A nanobody against a death-on-curing family toxin

The starting design was a 113-residue nanobody modelled against the helices and adjoining loops of a death-on-curing family toxin, from a type II toxin-antitoxin system of a Verrucomicrobiota bacterium. All structures and changes in binding described here were computed, not measured.

Target sequence: MSESPFLYLTVEQIQALHAIAIEEFGGRPGLMDASNLQMAARVPYDVWLLDGGDIWEQAAAYAYSITHHPPYHDGNKRTALACALAFLDINGCDQHNFDEGNLFEAIGWLAKHELSRRAFAQYLRDAYDGTRGTWGEDTPEG

Starting nanobody: EVQLVESGGGVVQPGGSLRLSCVASRIIFRFGILAWYRQTPGNQRDWLATITPDSDTKYADSVKGRFTVSRDNAKNTVYLQMNSLRPEDTALYYCRDLIFKYWGQGTLVTVSS

The two are predicted to dock like this:
Amino acid sequence: MSESPFLYLTVEQIQALHAIAIEEFGGRPGLMDASNLQMAARVPYDVWLLDGGDIWEQAAAYAYSITHHPPYHDGNKRTALACALAFLDINGCDQHNFDEGNLFEAIGWLAKHELSRRAFAQYLRDAYDGTRGTWGEDTPEG
Amino acid sequence: EVQLVESGGGVVQPGGSLRLSCVASRIIFRFGILAWYRQTPGNQRDWLATITPDSDTKYADSVKGRFTVSRDNAKNTVYLQMNSLRPEDTALYYCRDLIFKYWGQGTLVTVSS
């Protein structure tokens, strides 16, 4: 992803996050579909390149790709959340106050097509800011 | 078991330079994504810079142009080169792995006028 100002997860890092998810939450380990894994690693870059997607839309693209085109036998929803959050972290968006239970519930809605990718991106942004969508009102470092 | 160890902190005058080191375990260095943070008393840890295994980097605006992160794969080590140091750079500096979520112990940097 040589032209993007963002850092991206590799296939190997997505697999590490999946292994962590299986260890913590259980389920059948193992890769079900290698093409879906390669897609998950690429789609966030394509969102930036083709659509001008911001960090939140790219994070949501990880989650969307993994839930709708599952790479693994089990643990896809947990892996989707972990990848979205790791992408935010590696790009400097600390989420020390995230309620991961609430985010995982939203992942469930995303997986069922009850929440759009764009709405999930906004949900991530709102959860990070801790406000009801007023992103710039309190200047970041006050 | 120790996964990340920072070193290289110390006392330096304003305008000076300092290089911090973070030695990682083989597994963390190969599969992790390493980042530098800093913390002043009473505040959250602030992200400064990230480096990937492929040596791609990203910096916080507050340090861009003054700080450089690099890696030495032969030594499983990531460096933070800090130039043009200011008193407000005084902090405890941490190395962190963003995949497995390990933190180092921190190394203290003091920039005193």
């Amino acid at each position: 992803m040589s032209e993007s100002p963002f850092l991206y997860l590799t296939v190997e890092q997505i697999q590490a996050l999946h292994a962590i998810a299986i260890e913590e939450f259980g389920g059948r380990p193992g890769l079900m579909d290698a093409s879906n894994l390669q897609m998950a690693a690429r789609v966030p870059y394509d969102v930036w390149l083709l659509d001008g997607g911001d960090i939140w839309e790219q994070a949501a693209a990880y989650a969307y790709s993994i839930t709708h085109h599952p790479p693994y036998h089990d643990g896809n929803k947990r892996t989707a959340l972990a990848c979205a959050l790791a992408f935010l972290d590696i790009n400097g968006c600390d989420q020390h106050n995230f309620d991961e239970g609430n985010l995982f519930e939203a992942i469930g809605w995303l997986a069922k097509h009850e929440l759009s990718r764009r709405a999930f991106a906004q949900y991530l942004r709102d959860a990070y800011d801790g406000t009801r969508g007023t992103w710039g009102e309190d200047t970041p470092e006050g | 078991e120790v996964q990340l160890v920072e070193s290289g902190g110390g006392v330096v005058q304003p305008g000076g330079s300092l290089r911090l080191s973070c030695v990682a375990s083989r597994i963390i260095f190969r599969f992790g994504i390493l980042a530098w943070y800093r913390q002043t008393p009473g505040n959250q840890r602030d992200w400064l810079a990230t480096i990937t295994p492929d040596s791609d980097t990203k910096y916080a605006d507050s340090v861009k142009g003054r700080f450089t992160v690099s890696r030495d794969n032969a030594k499983n080590t990531v460096y933070l080169q800090m130039n043009s140091l200011r008193p407000e750079d005084t902090a405890l500096y941490y190395c962190r792995d963003l995949i497995f979520k390990y933190w180092g112990q921190g190394t203290l940097v003091t920039v005193s006028s």

Numbering runs sequentially along each chain, not by an antibody scheme. In the binder's first recognition loop, CDR1, Ile33 rested against target Gln13 and Ile90. In CDR2, Thr50, Thr52 and Lys58 gathered around target Leu7. Thr50 also met target Ile90 and hydrogen-bonded to its backbone, while Lys58 lay against target Asn91 and hydrogen-bonded to the backbone of target Pro5.

In CDR3, Leu98 sat against target Asp89 and Ile90, Ile99 against target Gln13 and Leu17, and Phe100 against target Ile20, while Lys101 formed a salt bridge with target Asp89. From the framework, Tyr37 hydrogen-bonded to target Asp94, and Trp47 covered target Gly92. Each trial made swaps in the working design, meaning the best binder so far.

Trial 1 changed phenylalanine 31 to tryptophan and isoleucine 99 to histidine, and was predicted to destabilize the complex greatly. Phe31 had only grazed target Glu12 and Gln13, whereas Ile99 had fitted against Gln13 and Leu17. The variant could not be placed reliably, so its contacts were unknown, but a polar histidine ring may have been a poor partner for that leucine.

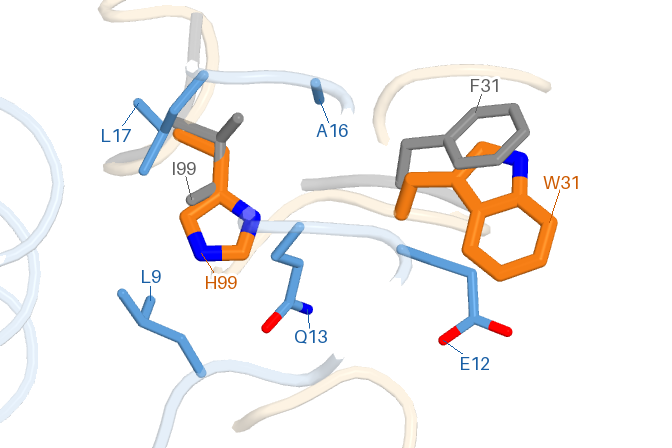
Isoleucine 99 to histidine and phenylalanine 31 to tryptophan, laid onto the earlier pose, with old side chains gray, new ones orange, and target residues including Gln13 and Leu17 blue. These views use one predicted model apiece and draw its polar contacts as dashes; the discussion ignores those that don't recur across predictions.

Trial 2 swapped isoleucine 33 to leucine and isoleucine 99 to phenylalanine. The modelled interaction got much weaker, and no dependable pose emerged. Between them, the isoleucines had covered target Gln13, Leu17 and Ile90. Both replacements were still hydrophobic, which suggested that shape mattered at one or both sites: leucine branches farther from the backbone, and phenylalanine is larger and flat.

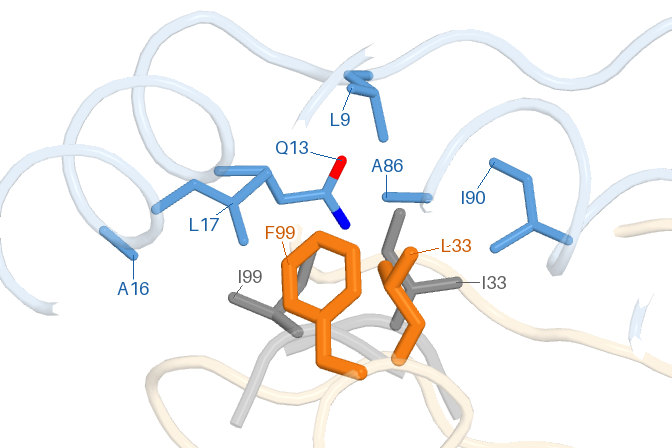
Isoleucine 99 to phenylalanine and isoleucine 33 to leucine, with target Gln13, Leu17 and Ile90.

In trial 3, threonine 52 to phenylalanine and lysine 58 to asparagine had a strongly negative predicted effect. Both original residues had leaned on target Leu7. With the new pose uncertain, the cause could only be inferred: phenylalanine may have crowded Leu7, or asparagine may have been too short to reach the target's Pro5 backbone.

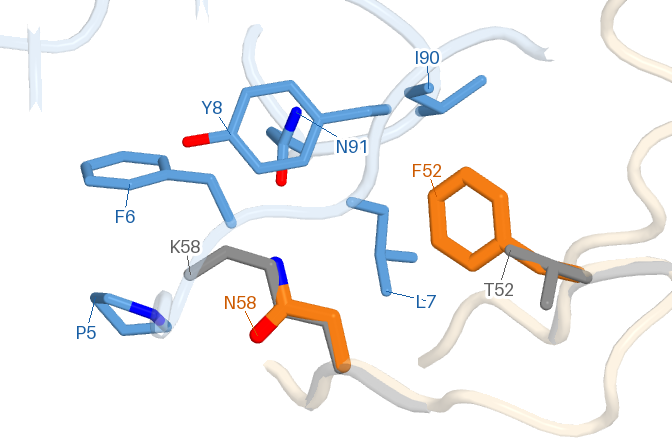
Lysine 58 to asparagine and threonine 52 to phenylalanine, laid onto the earlier pose beside target Pro5, Leu7 and Asn91.

Trial 4 combined isoleucine 33 to tyrosine, proline 53 to threonine and leucine 98 to tryptophan, and was predicted to impair binding severely. Ile33 and Leu98 had both pressed on target Ile90, while Pro53 in CDR2 had just brushed target Gln13. The variant had no convincing placement. Large rings may have overfilled the space around Ile90, though losing proline could also have loosened CDR2.

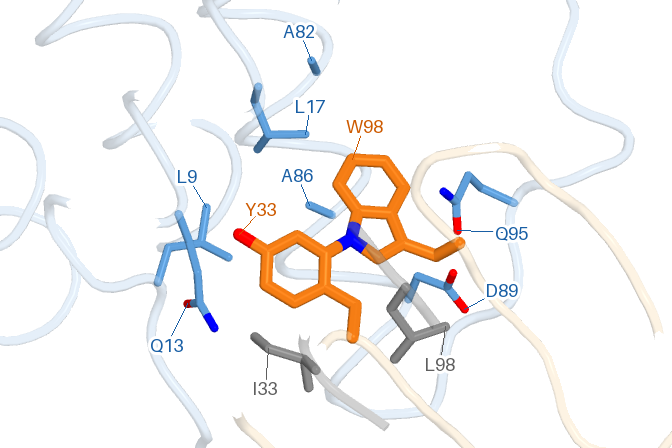
Leucine 98 to tryptophan and isoleucine 33 to tyrosine, with target Gln13, Ala86 and Asp89.

Trial 5 changed phenylalanine 31 to histidine and isoleucine 33 to histidine, and the modelled interaction got weaker. Phe31 had made little contact, so the likelier cost was replacing Ile33's hydrocarbon surface against target Gln13 and Ile90 with a polar ring. No trustworthy pose was available to check this, and the starting sequence remained the working design.

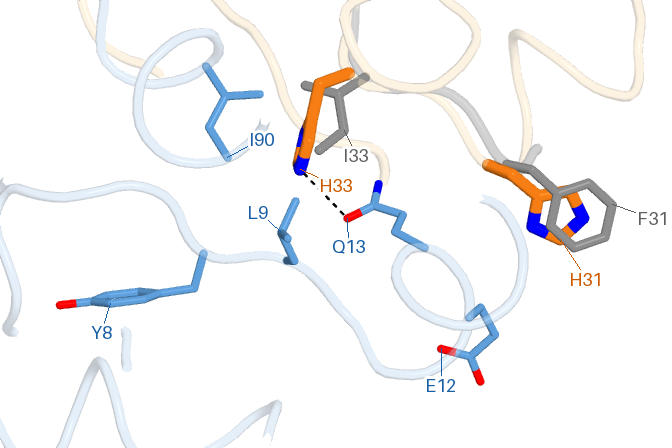
Isoleucine 33 to histidine and phenylalanine 31 to histidine, with target Glu12, Gln13 and Ile90.

Trial 6 swapped phenylalanine 31 to threonine and glycine 32 to alanine, and was predicted to stabilize the complex greatly. Where Phe31 had skimmed the target, Thr31 hydrogen-bonded through its backbone to target Gln13. Ala32 had no lasting contact, although Gly32 had brushed that glutamine. Since alanine restricts backbone motion more than glycine, either swap might have helped CDR1 settle into a bonding position. Both entered the working design.

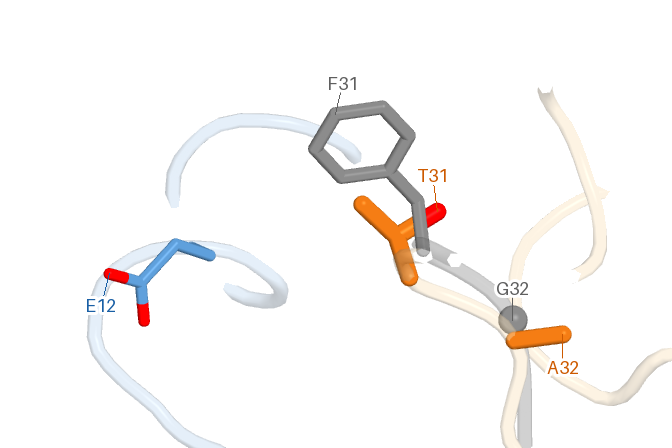
Phenylalanine 31 to threonine and glycine 32 to alanine, with target Glu12.

For trial 7, lysine 58 to glycine and isoleucine 99 to tyrosine, the predicted effect was strongly negative. The binder's position became uncertain. Glycine had no side chain to replace lysine's contacts with target Pro5, Leu7 and Asn91, and tyrosine put another ring where isoleucine had fitted against target Gln13 and Leu17. Either could have been responsible.

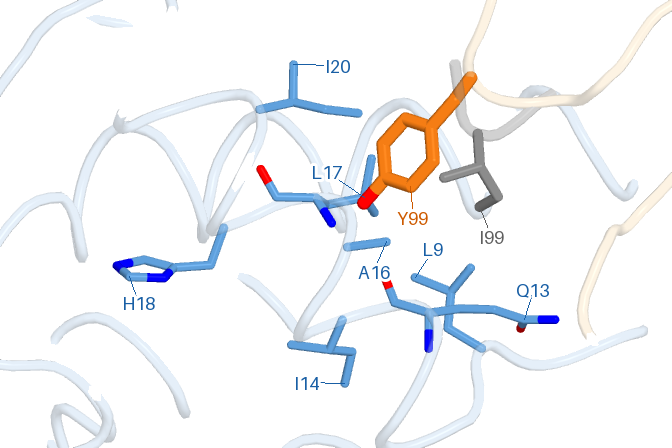
Isoleucine 99 to tyrosine, laid onto the earlier pose near target Gln13, Leu17 and Ile20.

Trial 8 changed arginine 30 to lysine and threonine 31 to isoleucine, and was predicted to improve binding. Neither residue at position 30 engaged the target steadily, and Ile31 kept the backbone hydrogen bond to target Gln13. That bond evidently did not need threonine's hydroxyl, but the unchanged contacts did not explain the gain. Both CDR1 swaps were carried forward.

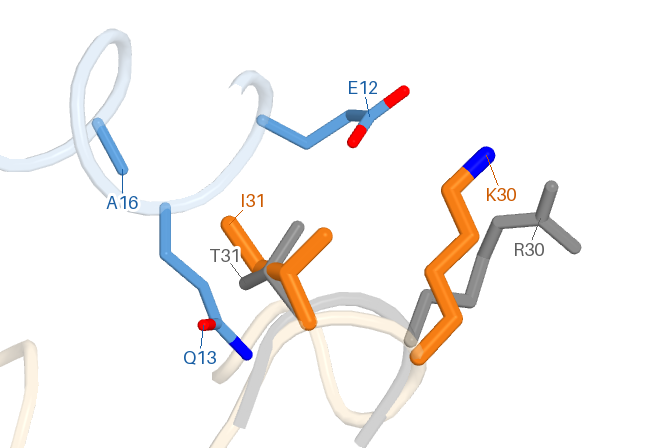
Threonine 31 to isoleucine and arginine 30 to lysine, with target Glu12, Gln13 and Ala16.

Trial 9 introduced isoleucine 28 to proline, aspartate 54 to glutamate and aspartate 56 to leucine. The modelled interaction got stronger. Position 28 still made no steady contact. In CDR2, the longer Glu54 just reached target Thr10, and Leu56 grazed target Leu7 as aspartate had. Elsewhere, binder Phe100 gained contact with target Ala16. A stiffer CDR1 or less charge beside Leu7 might have helped, but no swap was isolated. All three joined the working design.

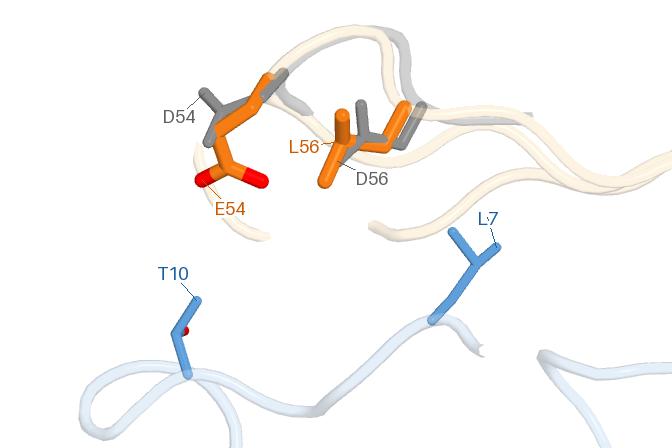
Aspartate 56 to leucine and aspartate 54 to glutamate, with target Leu7 and Thr10.

In trial 10, glutamate 54 to aspartate and serine 55 to glycine left predicted binding essentially unchanged. The faint contact with target Thr10 disappeared, position 55 remained unengaged, and binder Tyr37 settled against target Asp94. This stretch of CDR2 appeared tolerant, and the working design stayed as it was.

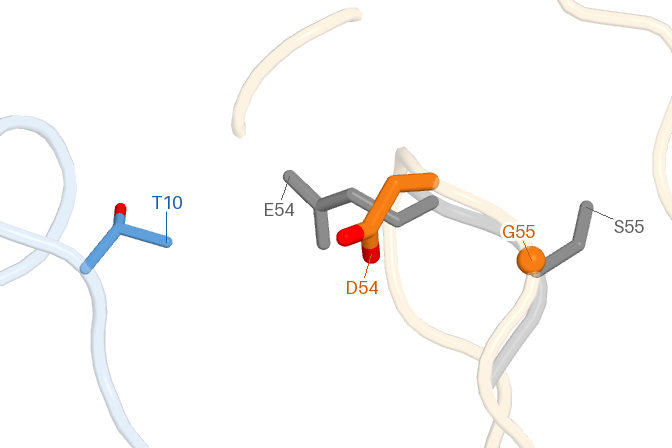
Glutamate 54 to aspartate and serine 55 to glycine, with target Thr10.

Trial 11 combined lysine 30 to arginine, alanine 32 to glycine and serine 55 to glycine, with a roughly neutral predicted effect. Arg30 formed a salt bridge to target Glu12 that lysine had lacked, and binder Ile31 gained packing against target Gln13. Positions 32 and 55 still lacked steady contacts. Added flexibility may have offset the gains, or the salt bridge may have been worth little, as exposed ones often are. The swaps were not kept.

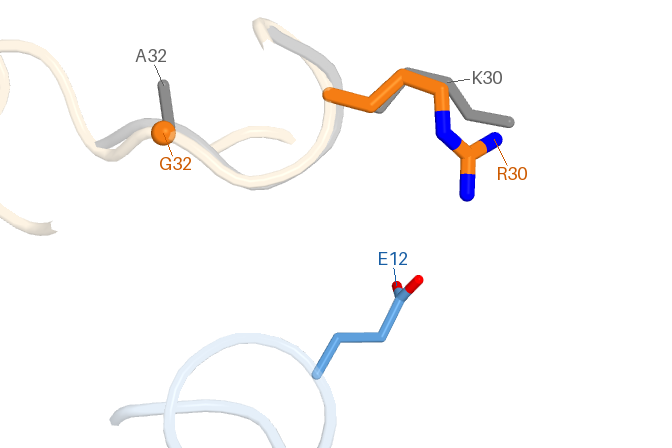
Lysine 30 to arginine and alanine 32 to glycine, with target Glu12.

Trial 12, isoleucine 33 to glutamate with arginine 96 to methionine, was predicted to destabilize the complex substantially. Glu33 stayed against target Ile90 and traded packing on target Gln13 for a hydrogen bond. In CDR3, Met96 lost arginine's light contact with target Asp89 and Asp94. The new bond probably could not repay placing a charge against a hydrophobic residue, removing a positive charge near those acids, or both.

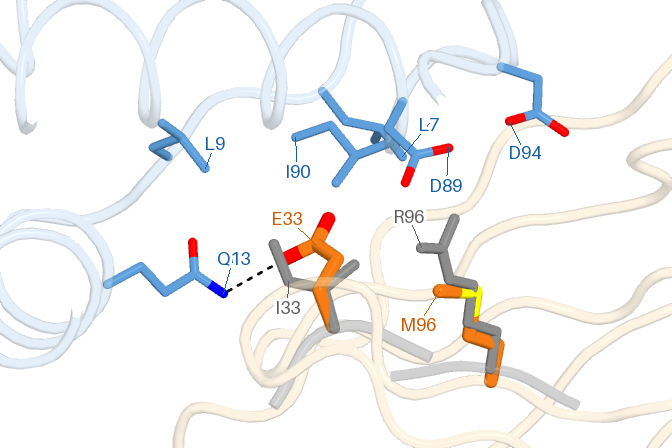
Isoleucine 33 to glutamate and arginine 96 to methionine, with target Gln13, Asp89, Ile90 and Asp94.

Trial 13 swapped isoleucine 31 to tyrosine and leucine 56 to arginine, and the modelled interaction got far weaker. Tyr31 preserved the backbone bond to target Gln13. Arg56 brushed target Met1, Ser2, Ser4 and Phe6 as well as Leu7, without gripping any. Binder Tyr37 gained packing on target Asp94, while binder Phe100 left target Ala16. A long, charged side chain without a partner may have been costly, but the contacts gave no clear cause.

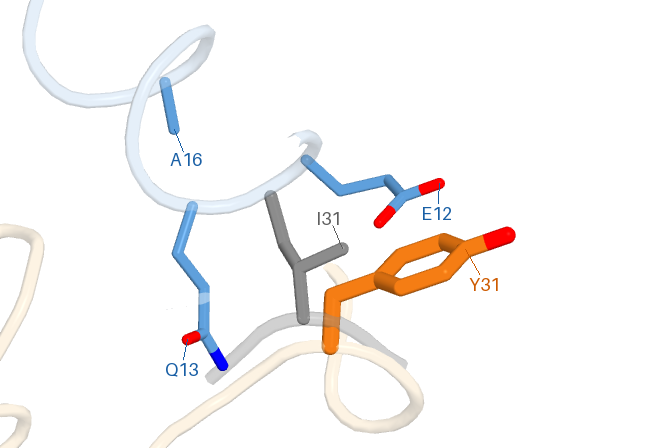
Isoleucine 31 to tyrosine, with target Glu12, Gln13 and Ala16.

Trial 14 changed proline 53 to isoleucine, leucine 56 to phenylalanine and threonine 57 to asparagine. Together they were predicted to impair binding greatly. Position 53 lost its slight touch on target Gln13, while positions 56 and 57 still skimmed target Leu7. Such small differences did not account for the result, though a change in CDR2's shape was possible.

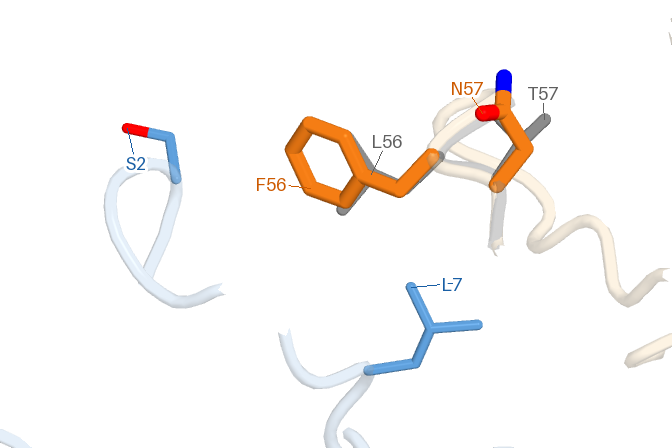
Leucine 56 to phenylalanine and threonine 57 to asparagine, with target Ser2 and Leu7.

In trial 15, isoleucine 31 to threonine, leucine 98 to tyrosine and lysine 101 to tyrosine had a large negative predicted effect, leaving no reliable pose. Threonine had supported the backbone bond to target Gln13 before, so suspicion fell mainly on CDR3. Tyr101 could not replace lysine's salt bridge to target Asp89, and Tyr98 may have fitted poorly where leucine had met Asp89 and Ile90.

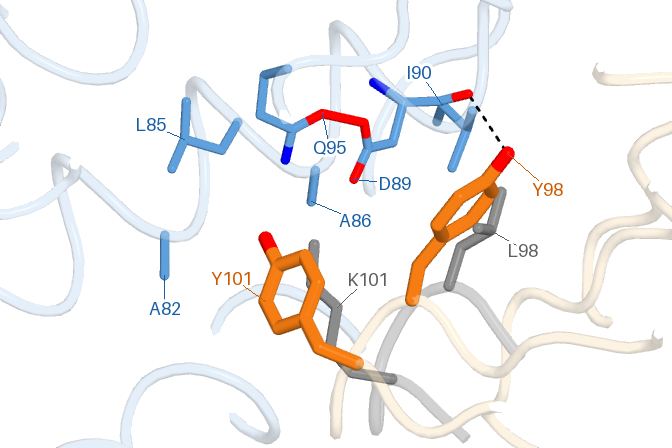
Leucine 98 to tyrosine and lysine 101 to tyrosine, with target Ala86, Asp89 and Ile90.

Trial 16 swapped glutamate 54 to proline and leucine 98 to methionine, and the modelled interaction stayed about as strong. Flexible, hydrophobic Met98 took over leucine's contacts with target Asp89 and Ile90, while Pro54 lost the light touch on target Thr10. Binder Thr52 gained a hydrogen bond to target Gln13, and binder Phe100 lost target Ala16. Neither swap was adopted.

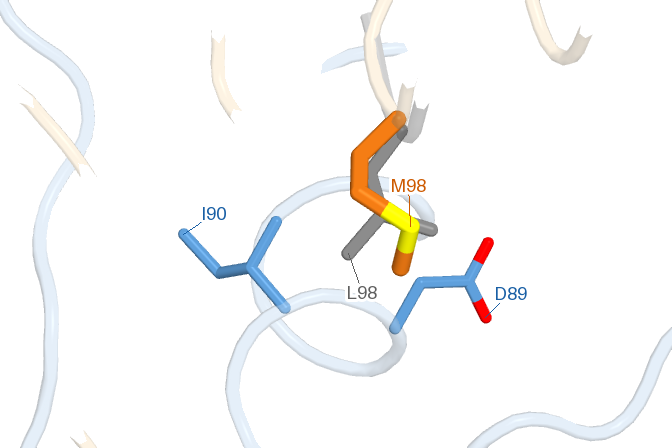
Leucine 98 to methionine, with target Asp89 and Ile90.

Trial 17 brought together threonine 52 to tyrosine, lysine 58 to arginine and leucine 98 to methionine, and was predicted to destabilize the complex severely. Its contacts could not be established. Methionine had just been tolerated, which pointed toward CDR2: tyrosine may have crowded target Leu7, or arginine's broad tip may have failed to fit like lysine near target Pro5 and Asn91.

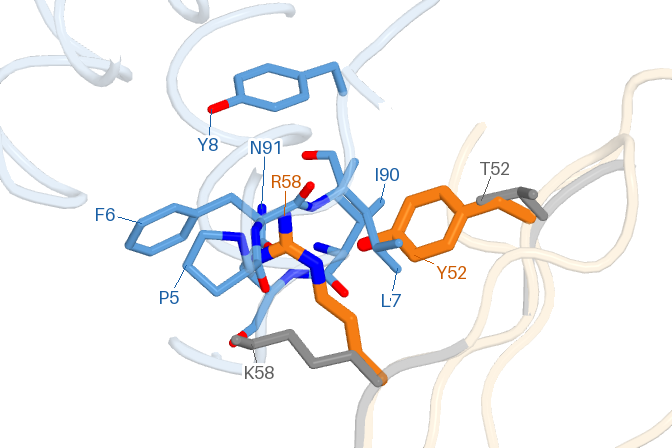
Lysine 58 to arginine and threonine 52 to tyrosine, laid onto the earlier pose beside target Pro5, Leu7 and Asn91.

Trial 18 changed isoleucine 31 to tyrosine and lysine 58 to isoleucine. The predicted effect was strongly negative. Tyr31 kept its backbone bond to target Gln13 and added packing on Glu12. Ile58 still met target Leu7, but lost the Asn91 contact and the Pro5 hydrogen bond, which a hydrocarbon side chain cannot make. Binder Phe100 also left target Ala16. Losing lysine was a plausible cause, although Tyr31 had appeared in trial 13 too and could not be cleared.

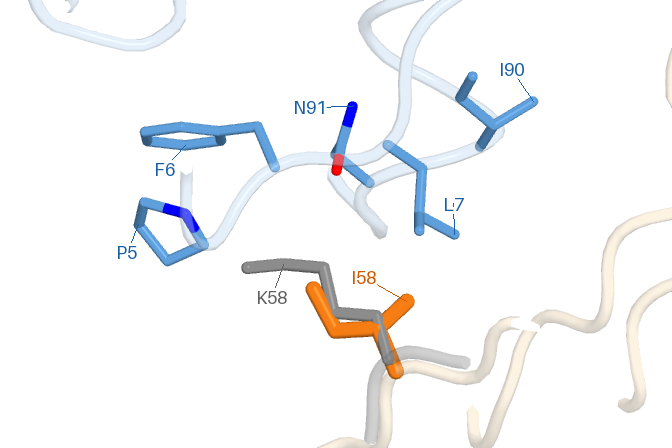
Lysine 58 to isoleucine, with target Pro5, Leu7 and Asn91.

The best design overall was the one from trial 9, differing from the start by Pro28, Lys30, Ile31, Ala32, Glu54 and Leu56. It had a confidently modelled interface and was predicted to bind far better than the starting nanobody.

Final nanobody: EVQLVESGGGVVQPGGSLRLSCVASRIPFKIAILAWYRQTPGNQRDWLATITPESLTKYADSVKGRFTVSRDNAKNTVYLQMNSLRPEDTALYYCRDLIFKYWGQGTLVTVSS

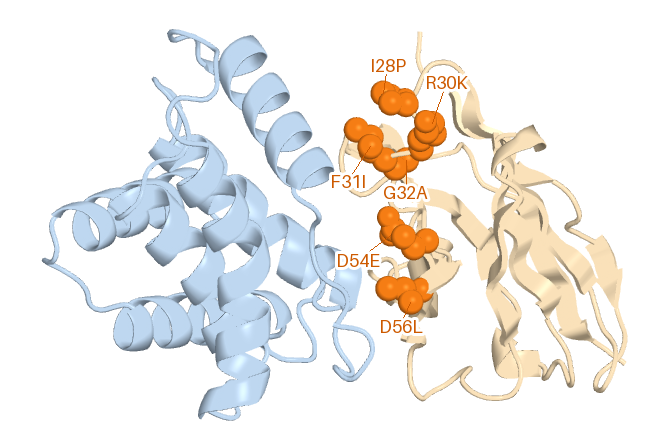
The whole final complex, with the target pale blue, the binder pale orange and side chains that differ from the start as orange spheres.

For this target, the predictions favored preserving the central contacts and refining their edges. Binder Ile33, Leu98 and Ile99 supplied aliphatic surfaces for target Gln13, Leu17 and Ile90, with methionine tolerated at 98, while Phe100 covered target Ala16 and Ile20. Compact threonines at 50 and 52 lay against target Leu7, Lys58 reached the target's Pro5 backbone, and Lys101 paired with target Asp89. Binder Trp47 rested on target Asn91 and Gly92, although it, like Thr50 and Phe100, was never varied.

At the edges, the predictions favored a CDR1 whose backbone bonded to target Gln13, best seen with isoleucine at 31, and allowed some freedom at 54 and 55. They disfavored designs with rings at 33, 52, 98 or 99, leucine or glutamate at 33, tyrosine at 31, arginine or phenylalanine at 56, or replacements for Pro53, Lys58, Arg96 or Lys101. Because these swaps came in groups, each was a reason for caution rather than an isolated cause.